# A nanobody against an actinomycete cupin domain

A surface that mixes exposed hydrophobic groups with charged ones poses a double problem: a binder must cover the former while leaving the latter either solvated or suitably paired. The site studied here, on a cupin domain-containing protein from Actinomycetes, was of this kind. Formed mostly from loops, it set leucine, valine, methionine and proline among acidic and basic side chains.

Target sequence: MTRPVKIRYGTADATPSGMVVEEISTGAGEPAQAWPFQGSRFVVPSGAVSELDVHEVAELWLVRTGTGTVRSDREEIEVGPGDAVYFPSMVPHQVQAGAEPLEVFSVWWLGGGR

Starting nanobody: EVQLVESGGGVVQPGGSLRLSCAASGSTDSIEAMYWYRQAAGIERELIATIKDDGSTAYVDSVKGRFTISRDNSENTMYLQMNSLRAEDTGLYYCAAAAIEDTPFKLYWGQGTLVTVSS

Computed backbone of the complex, before any changes:
Amino acid sequence: MTRPVKIRYGTADATPSGMVVEEISTGAGEPAQAWPFQGSRFVVPSGAVSELDVHEVAELWLVRTGTGTVRSDREEIEVGPGDAVYFPSMVPHQVQAGAEPLEVFSVWWLGGGR
Amino acid sequence: EVQLVESGGGVVQPGGSLRLSCAASGSTDSIEAMYWYRQAAGIERELIATIKDDGSTAYVDSVKGRFTISRDNSENTMYLQMNSLRAEDTGLYYCAAAAIEDTPFKLYWGQGTLVTVSS
Repeated sequence: MTRPVKIRYGTADATPSGMVVEEISTGAGEPAQAWPFQGSRFVVPSGAVSELDVHEVAELWLVRTGTGTVRSDREEIEVGPGDAVYFPSMVPHQVQAGAEPLEVFSVWWLGGGR
Repeated sequence: EVQLVESGGGVVQPGGSLRLSCAASGSTDSIEAMYWYRQAAGIERELIATIKDDGSTAYVDSVKGRFTISRDNSENTMYLQMNSLRAEDTGLYYCAAAAIEDTPFKLYWGQGTLVTVSS
């Protein structure tokens, strides 16, 4: 791969908590892309709480708009536009959106367990 | 409300095996994930393994390949099979569960079962 690729996002899906998630698409009509990462963009509705997640991949959240409280099993972090949060492997995480919807771009990859 | 009771802890020699159990009762249909935490003396408890409703599992590197988490949904029981135990595995082992629609981050906890690995 020797040129930049504009990442495309797939169909928006709602979760039980009401989050709307669009994962990076390898879409029909495009060659499979083996990137060193995966990703999504998601919205947590105003006042809503995301599903609690824990996984072996490391994850980076980039907050685009809105505010929220990120919770782990021992930490709370207030976030707003332009903030980023890094989750090492096996760190539980969940977020509650504030008065406005919380919009996040997420990227995850293997190998964050060190 | 969910109640968790651990069992299976004990004293074992290095290289030995133990199987921990965590029996869940109460609103067990609401559980979306279950966890094992470990607390060594003087250290905050740390997550070591998890299993979700879909059966997917994840482990910290220090136990990967030696410990296996599993779940028997018909008995609402989670297990931790611990093989090749080392002295550094000594500690209090806690079962925890996360329930669906819990608006604040909240885990239900067992009371812990002690594992001692010594020669």

All structures and binding effects described here were predicted by computation, and none is an experimental result. Numbering is sequential along each chain and follows no antibody scheme.

In the starting model, the nanobody's Y35, L47, T50, A58 and V60 covered a patch formed by target L52, V54, M90 and P92. Binder E44, K52 and K64 made salt bridges with target R74, D53 and E56, respectively, while F105 in CDR3 lay against the neighbouring strands and loops. Each mutant was made from, and compared with, the best nanobody so far, called the parent.

## 1. A58R and Y59M

With the CDR2 replacements A58R and Y59M, the mutant underperformed the parent in silico by a wide margin. A58 had rested against target E56 and M90, and Y59 had made a backbone hydrogen bond to that same glutamate. The mutant could not be placed reliably on the target, and neither replacement could be blamed individually.

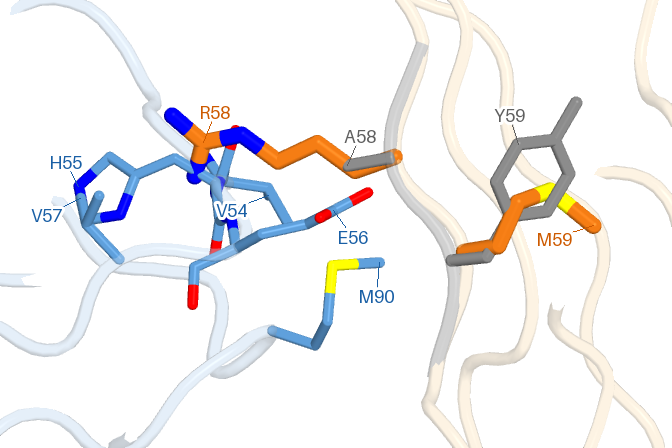
A58R and Y59M, laid onto the parent's pose near target V54, H55, E56, V57 and M90, with old side chains gray, new ones orange and target residues blue. Only one of the repeated predictions is pictured each time, with dashes for its possible hydrogen bonds; a bond that most other predictions lack is treated as absent in the text.

## 2. Y35W and P104R

Combining Y35W in CDR1 with P104R in CDR3 gave a mutant that underperformed severely. Y35 had packed against target L52 and V54, whereas P104 only grazed target R71 and Q94. No dependable binding geometry emerged. The larger indole may have crowded the patch, or the new arginine may have been repelled by target R71.

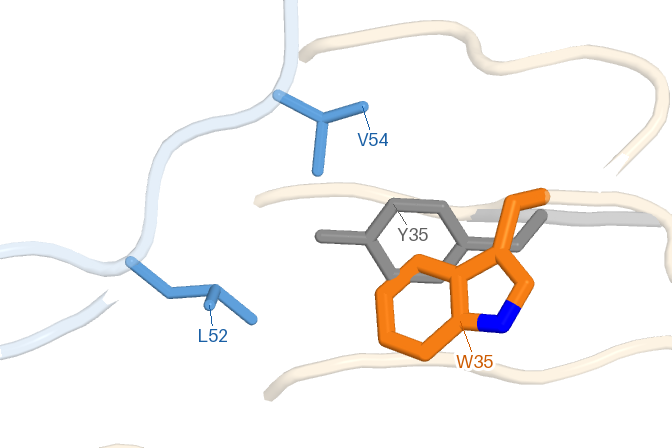
Y35W, superimposed on the parent's pose beside target L52 and V54.

## 3. K52V and T103E

The mutant carrying K52V in CDR2 and T103E in CDR3 greatly underperformed in silico. Valine could not maintain the lysine's salt bridge to target D53, and glutamate put a charge where T103 had lightly touched the hydrophobic target V49. With two replacements and an uncertain complex, the cause remained open.

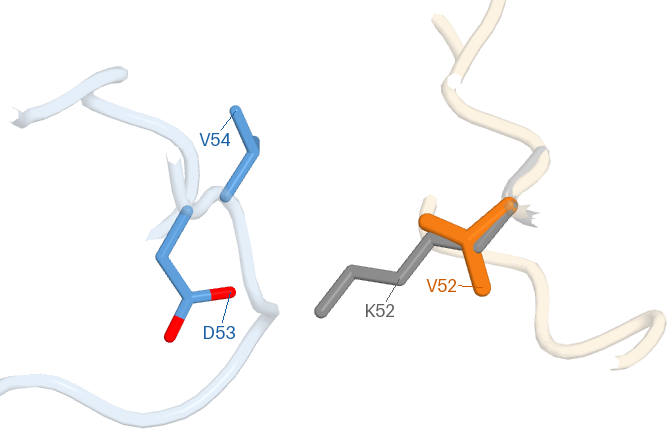
K52V, overlaid on the parent's pose with target D53 and V54.

## 4. F105S

On its own, F105S made the nanobody underperform by a large margin. This CDR3 phenylalanine had contacted target L52, R71, S72, D73, P92 and Q94, with a backbone hydrogen bond to the last. The serine mutant found no convincing fit, probably because a small polar side chain could not cover the surface buried by the ring.

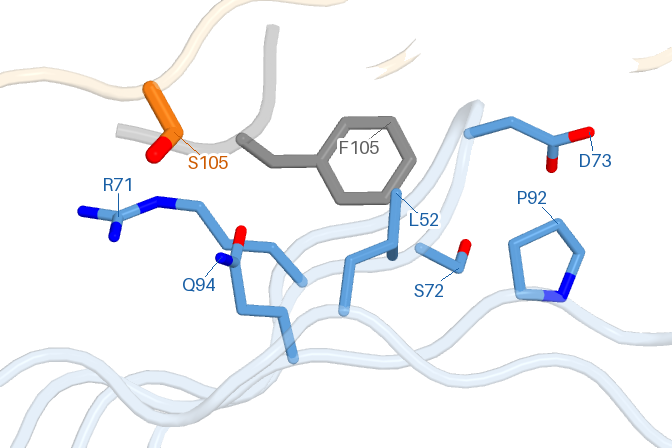
F105S, placed in the parent's pose among target L52, R71, S72, D73, P92 and Q94.

## 5. Y59T

The single mutant Y59T underperformed the parent heavily in silico. The tyrosine's link to target E56 had been a backbone hydrogen bond, which threonine could in principle retain, yet the complex was no longer modelled with confidence. The side chain may therefore have helped hold this stretch of CDR2 in position.

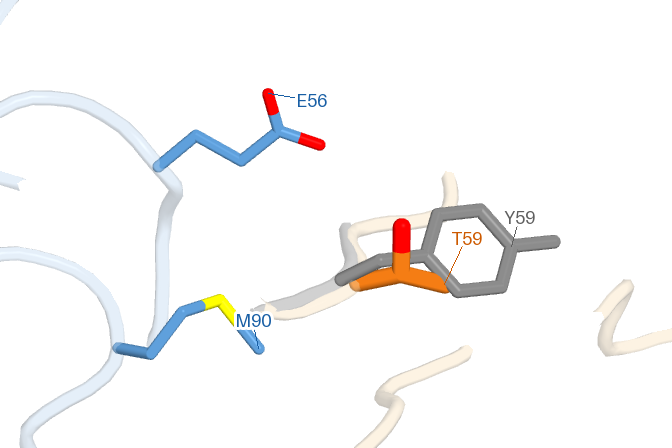
Y59T, laid onto the parent's pose near target E56 and M90.

## 6. E32I and Y59N

Pairing E32I in CDR1 with Y59N in CDR2 led to severe underperformance. E32 had only brushed target E51 and L52, while Y59 had supplied the backbone bond to target E56. The mutant had no well-defined placement. In view of Y59T, losing the tyrosine may have been sufficient, although E32I could have contributed.

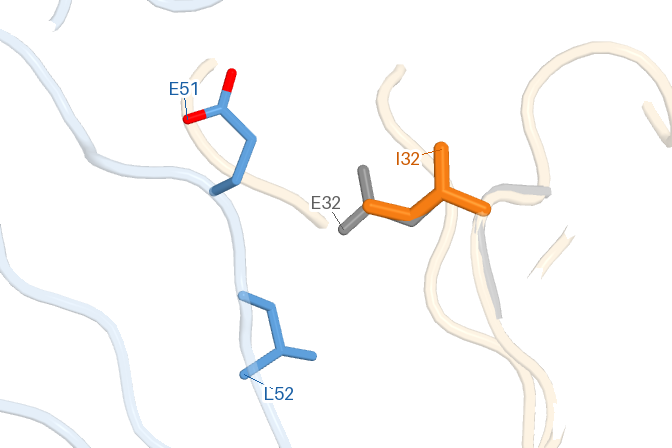
E32I, superimposed on the parent's pose beside target E51 and L52.

## 7. Y59V

Y59V, made alone, strongly underperformed in silico. No reliable complex remained in which to assess the backbone bond to target E56. Valine resembles threonine in shape but is nonpolar, so hydrophobicity in a small branched side chain was apparently no substitute for tyrosine.

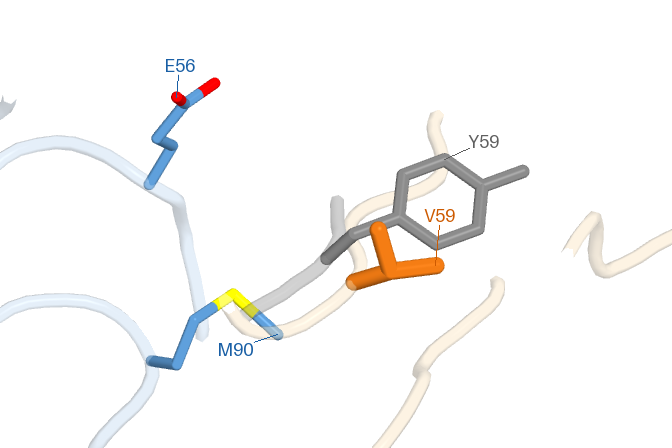
Y59V, shown with target E56 and M90.

## 8. E32D and T57I

A mutant with E32D in CDR1 and T57I in CDR2 underperformed the parent by a wide margin. Both original residues were peripheral, with E32 skimming target E51 and L52 and T57 skimming target E56. Such faint contacts did not explain why the mutant lacked a credible binding mode.

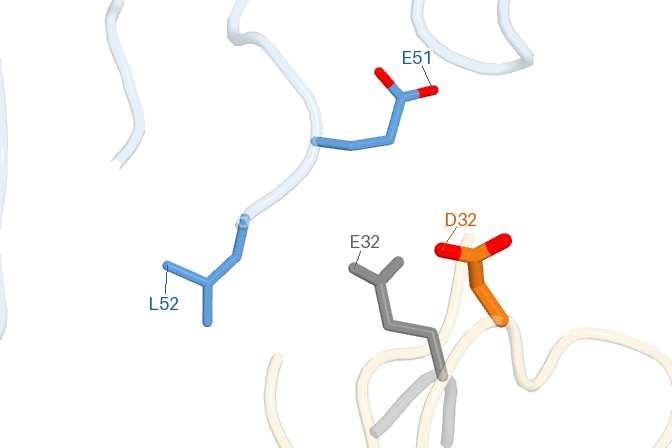
E32D, shown with target E51 and L52.

## 9. D102F

The CDR3 replacement D102F caused the mutant to underperform sharply in silico. D102 had scarcely reached target V49, so lost contact hardly accounted for the poorly defined complex that resulted. The aspartate may have supported the loop's shape, or suited an exposed position better than a hydrophobic ring.

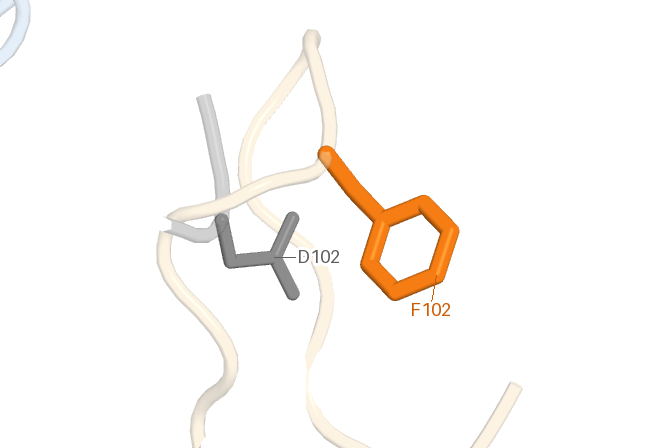
D102F, with no target residue close enough to be drawn.

## 10. D102H

With D102H, the nanobody again greatly underperformed. Where aspartate had lain at the fringe of target V49, the histidine mutant gave no trustworthy arrangement. Since polar and nonpolar rings fared alike, the position probably depended on aspartate's small size, charge or hydrogen bonding.

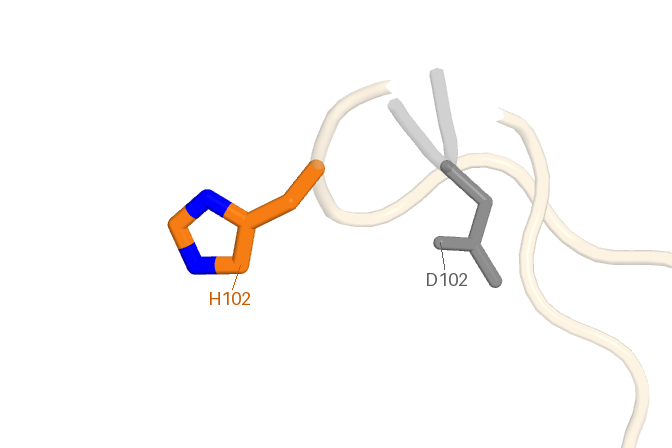
D102H, overlaid on the parent's pose, with no target residue near enough to show.

## 11. F105T

The F105T mutant underperformed the parent severely in silico. The broad contact with target L52, R71, S72, D73, P92 and Q94 gave way to an uncertain placement. Threonine offered only a methyl group more than serine, and the two results together suggested a need for a large nonpolar surface here.

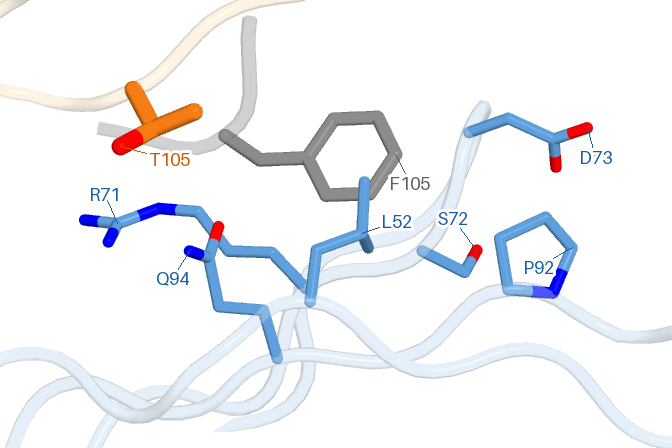
F105T, laid onto the parent's pose among target L52, R71, S72, D73, P92 and Q94.

## 12. S56T and P104L

Together, S56T in CDR2 and P104L in CDR3 produced a mutant that outperformed the parent in silico. Neither serine nor threonine at position 56 made a persistent target contact. P104 had merely grazed target R71 and Q94, whereas L104 packed against target V49, R71 and Q96. The adjacent binder residue T103 also settled against target V49 and gained a backbone hydrogen bond to target Q94.

In exchange, binder Y35 lost its packing with target L52, binder F105 lost that with target D73, and the salt bridge from binder K52 to target D53 opened. Leucine's longer reach and freer backbone plausibly let CDR3 fit the target's strands more closely, but its effect was not separated from that of S56T. Both replacements were carried forward in the new parent.

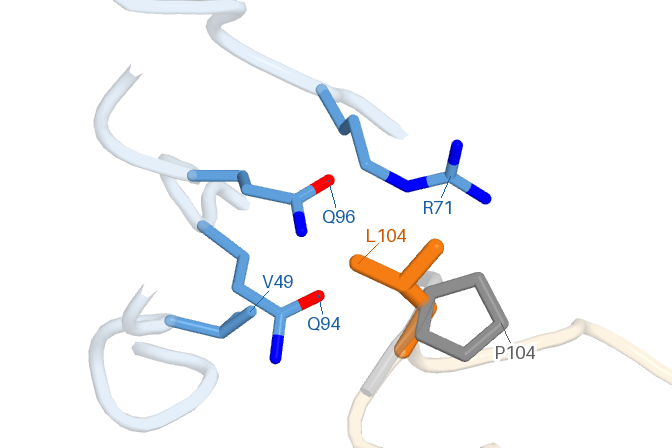
P104L, shown with target V49, R71, Q94 and Q96.

## 13. Y59L

Introduced into the new parent, Y59L underperformed by a large margin. The tyrosine had still made its backbone bond to target E56, and the leucine mutant could not be positioned with any certainty. Even a sizeable aliphatic side chain thus seemed unable to support CDR2 as tyrosine did.

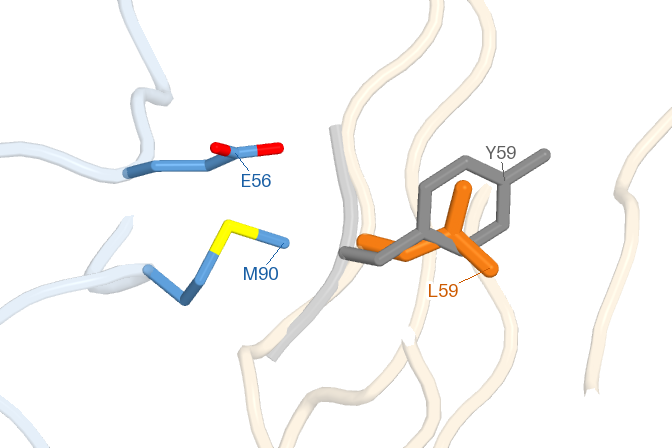
Y59L, superimposed on the parent's pose near target E56 and M90.

## 14. Y35L

The CDR1 mutant Y35L outperformed its parent in silico. Y35 had packed against target V54 and P92, while the smaller leucine only just reached the proline. Elsewhere, binder K52 regained its salt bridge with target D53, and binder Y37 lost its packing against target D73.

The improvement belonged to this one replacement, even though it reduced direct contact. Removing bulk may have allowed neighbouring residues to seat more favorably. The mutant became the parent.

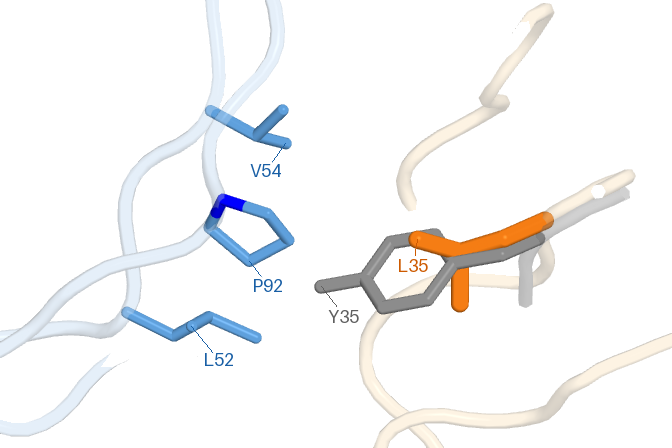
Y35L, shown with target L52, V54 and P92.

## 15. K52L and A58Y

With K52L and A58Y in CDR2, the mutant underperformed the parent. L52 of the binder traded the salt bridge to target D53 for packing against target V54, and Y58 added target H55 to the alanine's contacts with target E56 and M90. Binder L35 and Y37 gained packing against target P92 and D73, respectively, while binder L47 shifted from target P92 to V91.

However, the salt bridge between binder E44 and target R74 disappeared, as did the contact of binder T50 with target V54. The added packing apparently did not repay the lost charge pairing, though the two replacements could not be judged separately. Neither was kept.

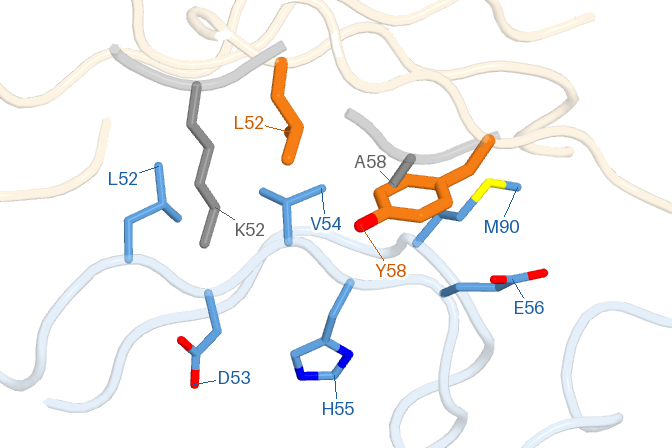
A58Y and K52L, shown with target L52, D53, V54, H55, E56 and M90.

## 16. T103V

T103V left the nanobody roughly level with its parent in silico. Valine preserved both the packing against target V49 and the backbone hydrogen bond to target Q94, suggesting that the threonine hydroxyl mattered little. Binder L104 shifted its packing from target V49 toward Q96, and binder Y37 again packed against target D73. The parent was retained.

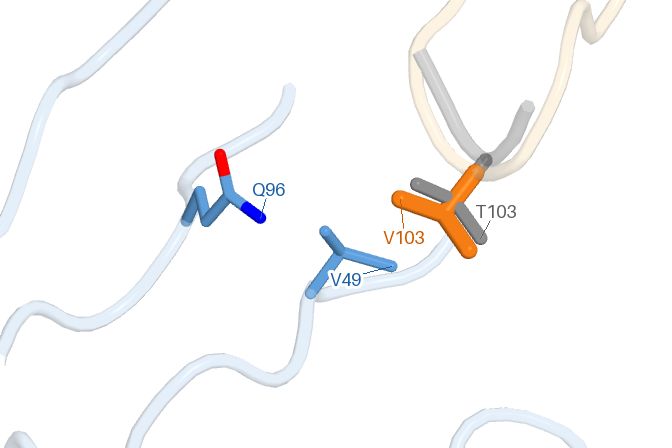
T103V, shown with target V49 and Q96.

## 17. A58K and I100W

The combination of A58K in CDR2 and I100W in CDR3 underperformed drastically in silico. A58 had fitted against target E56 and M90, and I100 had made only glancing contact with target L52. Although lysine might have paired with the glutamate, no reliable complex was predicted. Added bulk at either position could have been responsible.

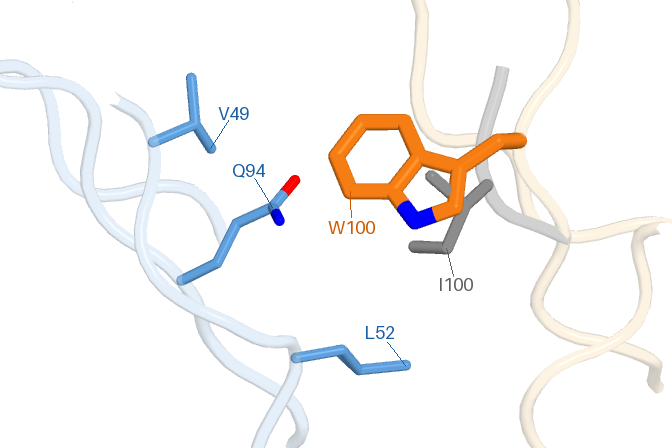
I100W, overlaid on the parent's pose near target V49, L52 and Q94.

## The resulting nanobody and the needs of the site

The best design was mutant 14, which carried Y35L, S56T and P104L. It far outperformed the starting nanobody in silico, and its interface was predicted with confidence.

Final sequence: EVQLVESGGGVVQPGGSLRLSCAASGSTDSIEAMLWYRQAAGIERELIATIKDDGTTAYVDSVKGRFTISRDNSENTMYLQMNSLRAEDTGLYYCAAAAIEDTLFKLYWGQGTLVTVSS

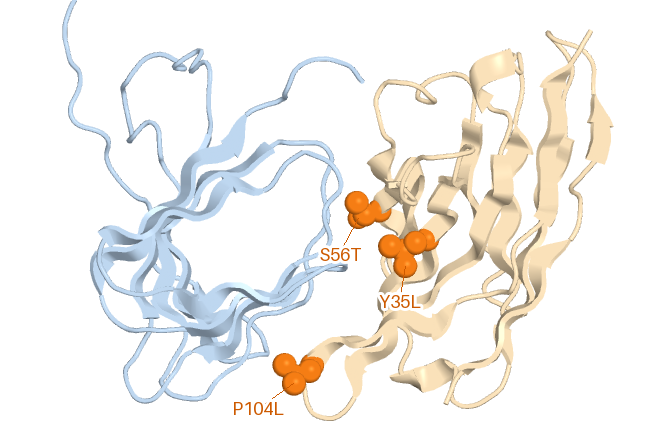
The whole final complex, with the target pale blue, the binder pale orange and the side chains that differ from the start as orange spheres.

In CDR3, the predictions favored hydrophobic packing backed by main-chain hydrogen bonds. Binder F105 covered target L52, R71, S72 and Q94, and binder L104, introduced together with T56, lay against target V49 and R71. Position 103 accepted threonine or valine and, like F105, made a backbone bond to target Q94.

Over the hydrophobic patch of target V54, M90 and P92, the favored binder presented modest side chains at L47, T50, A58 and V60, with leucine preferred to tyrosine at position 35. Polar partners surrounded them. Binder E44 and R45 engaged target R74 through a salt bridge and a backbone bond, respectively, as binder K64 and Y59 did with target E56. Binder Y37 hydrogen-bonded to target D73, and binder K52 paired with target D53, although one improvement occurred without that bridge.

The clearest things to avoid were small polar residues at binder position 105, aromatic rings in place of D102, and threonine or aliphatic residues in place of Y59. Enlarging A58 and removing the charge of K52 also appeared unfavorable, but only double mutants tested them. Overall, the predictions favored a binder that kept F105, Y59 and D102, covered the hydrophobic patch without excess bulk, and met the surrounding charges with complementary partners.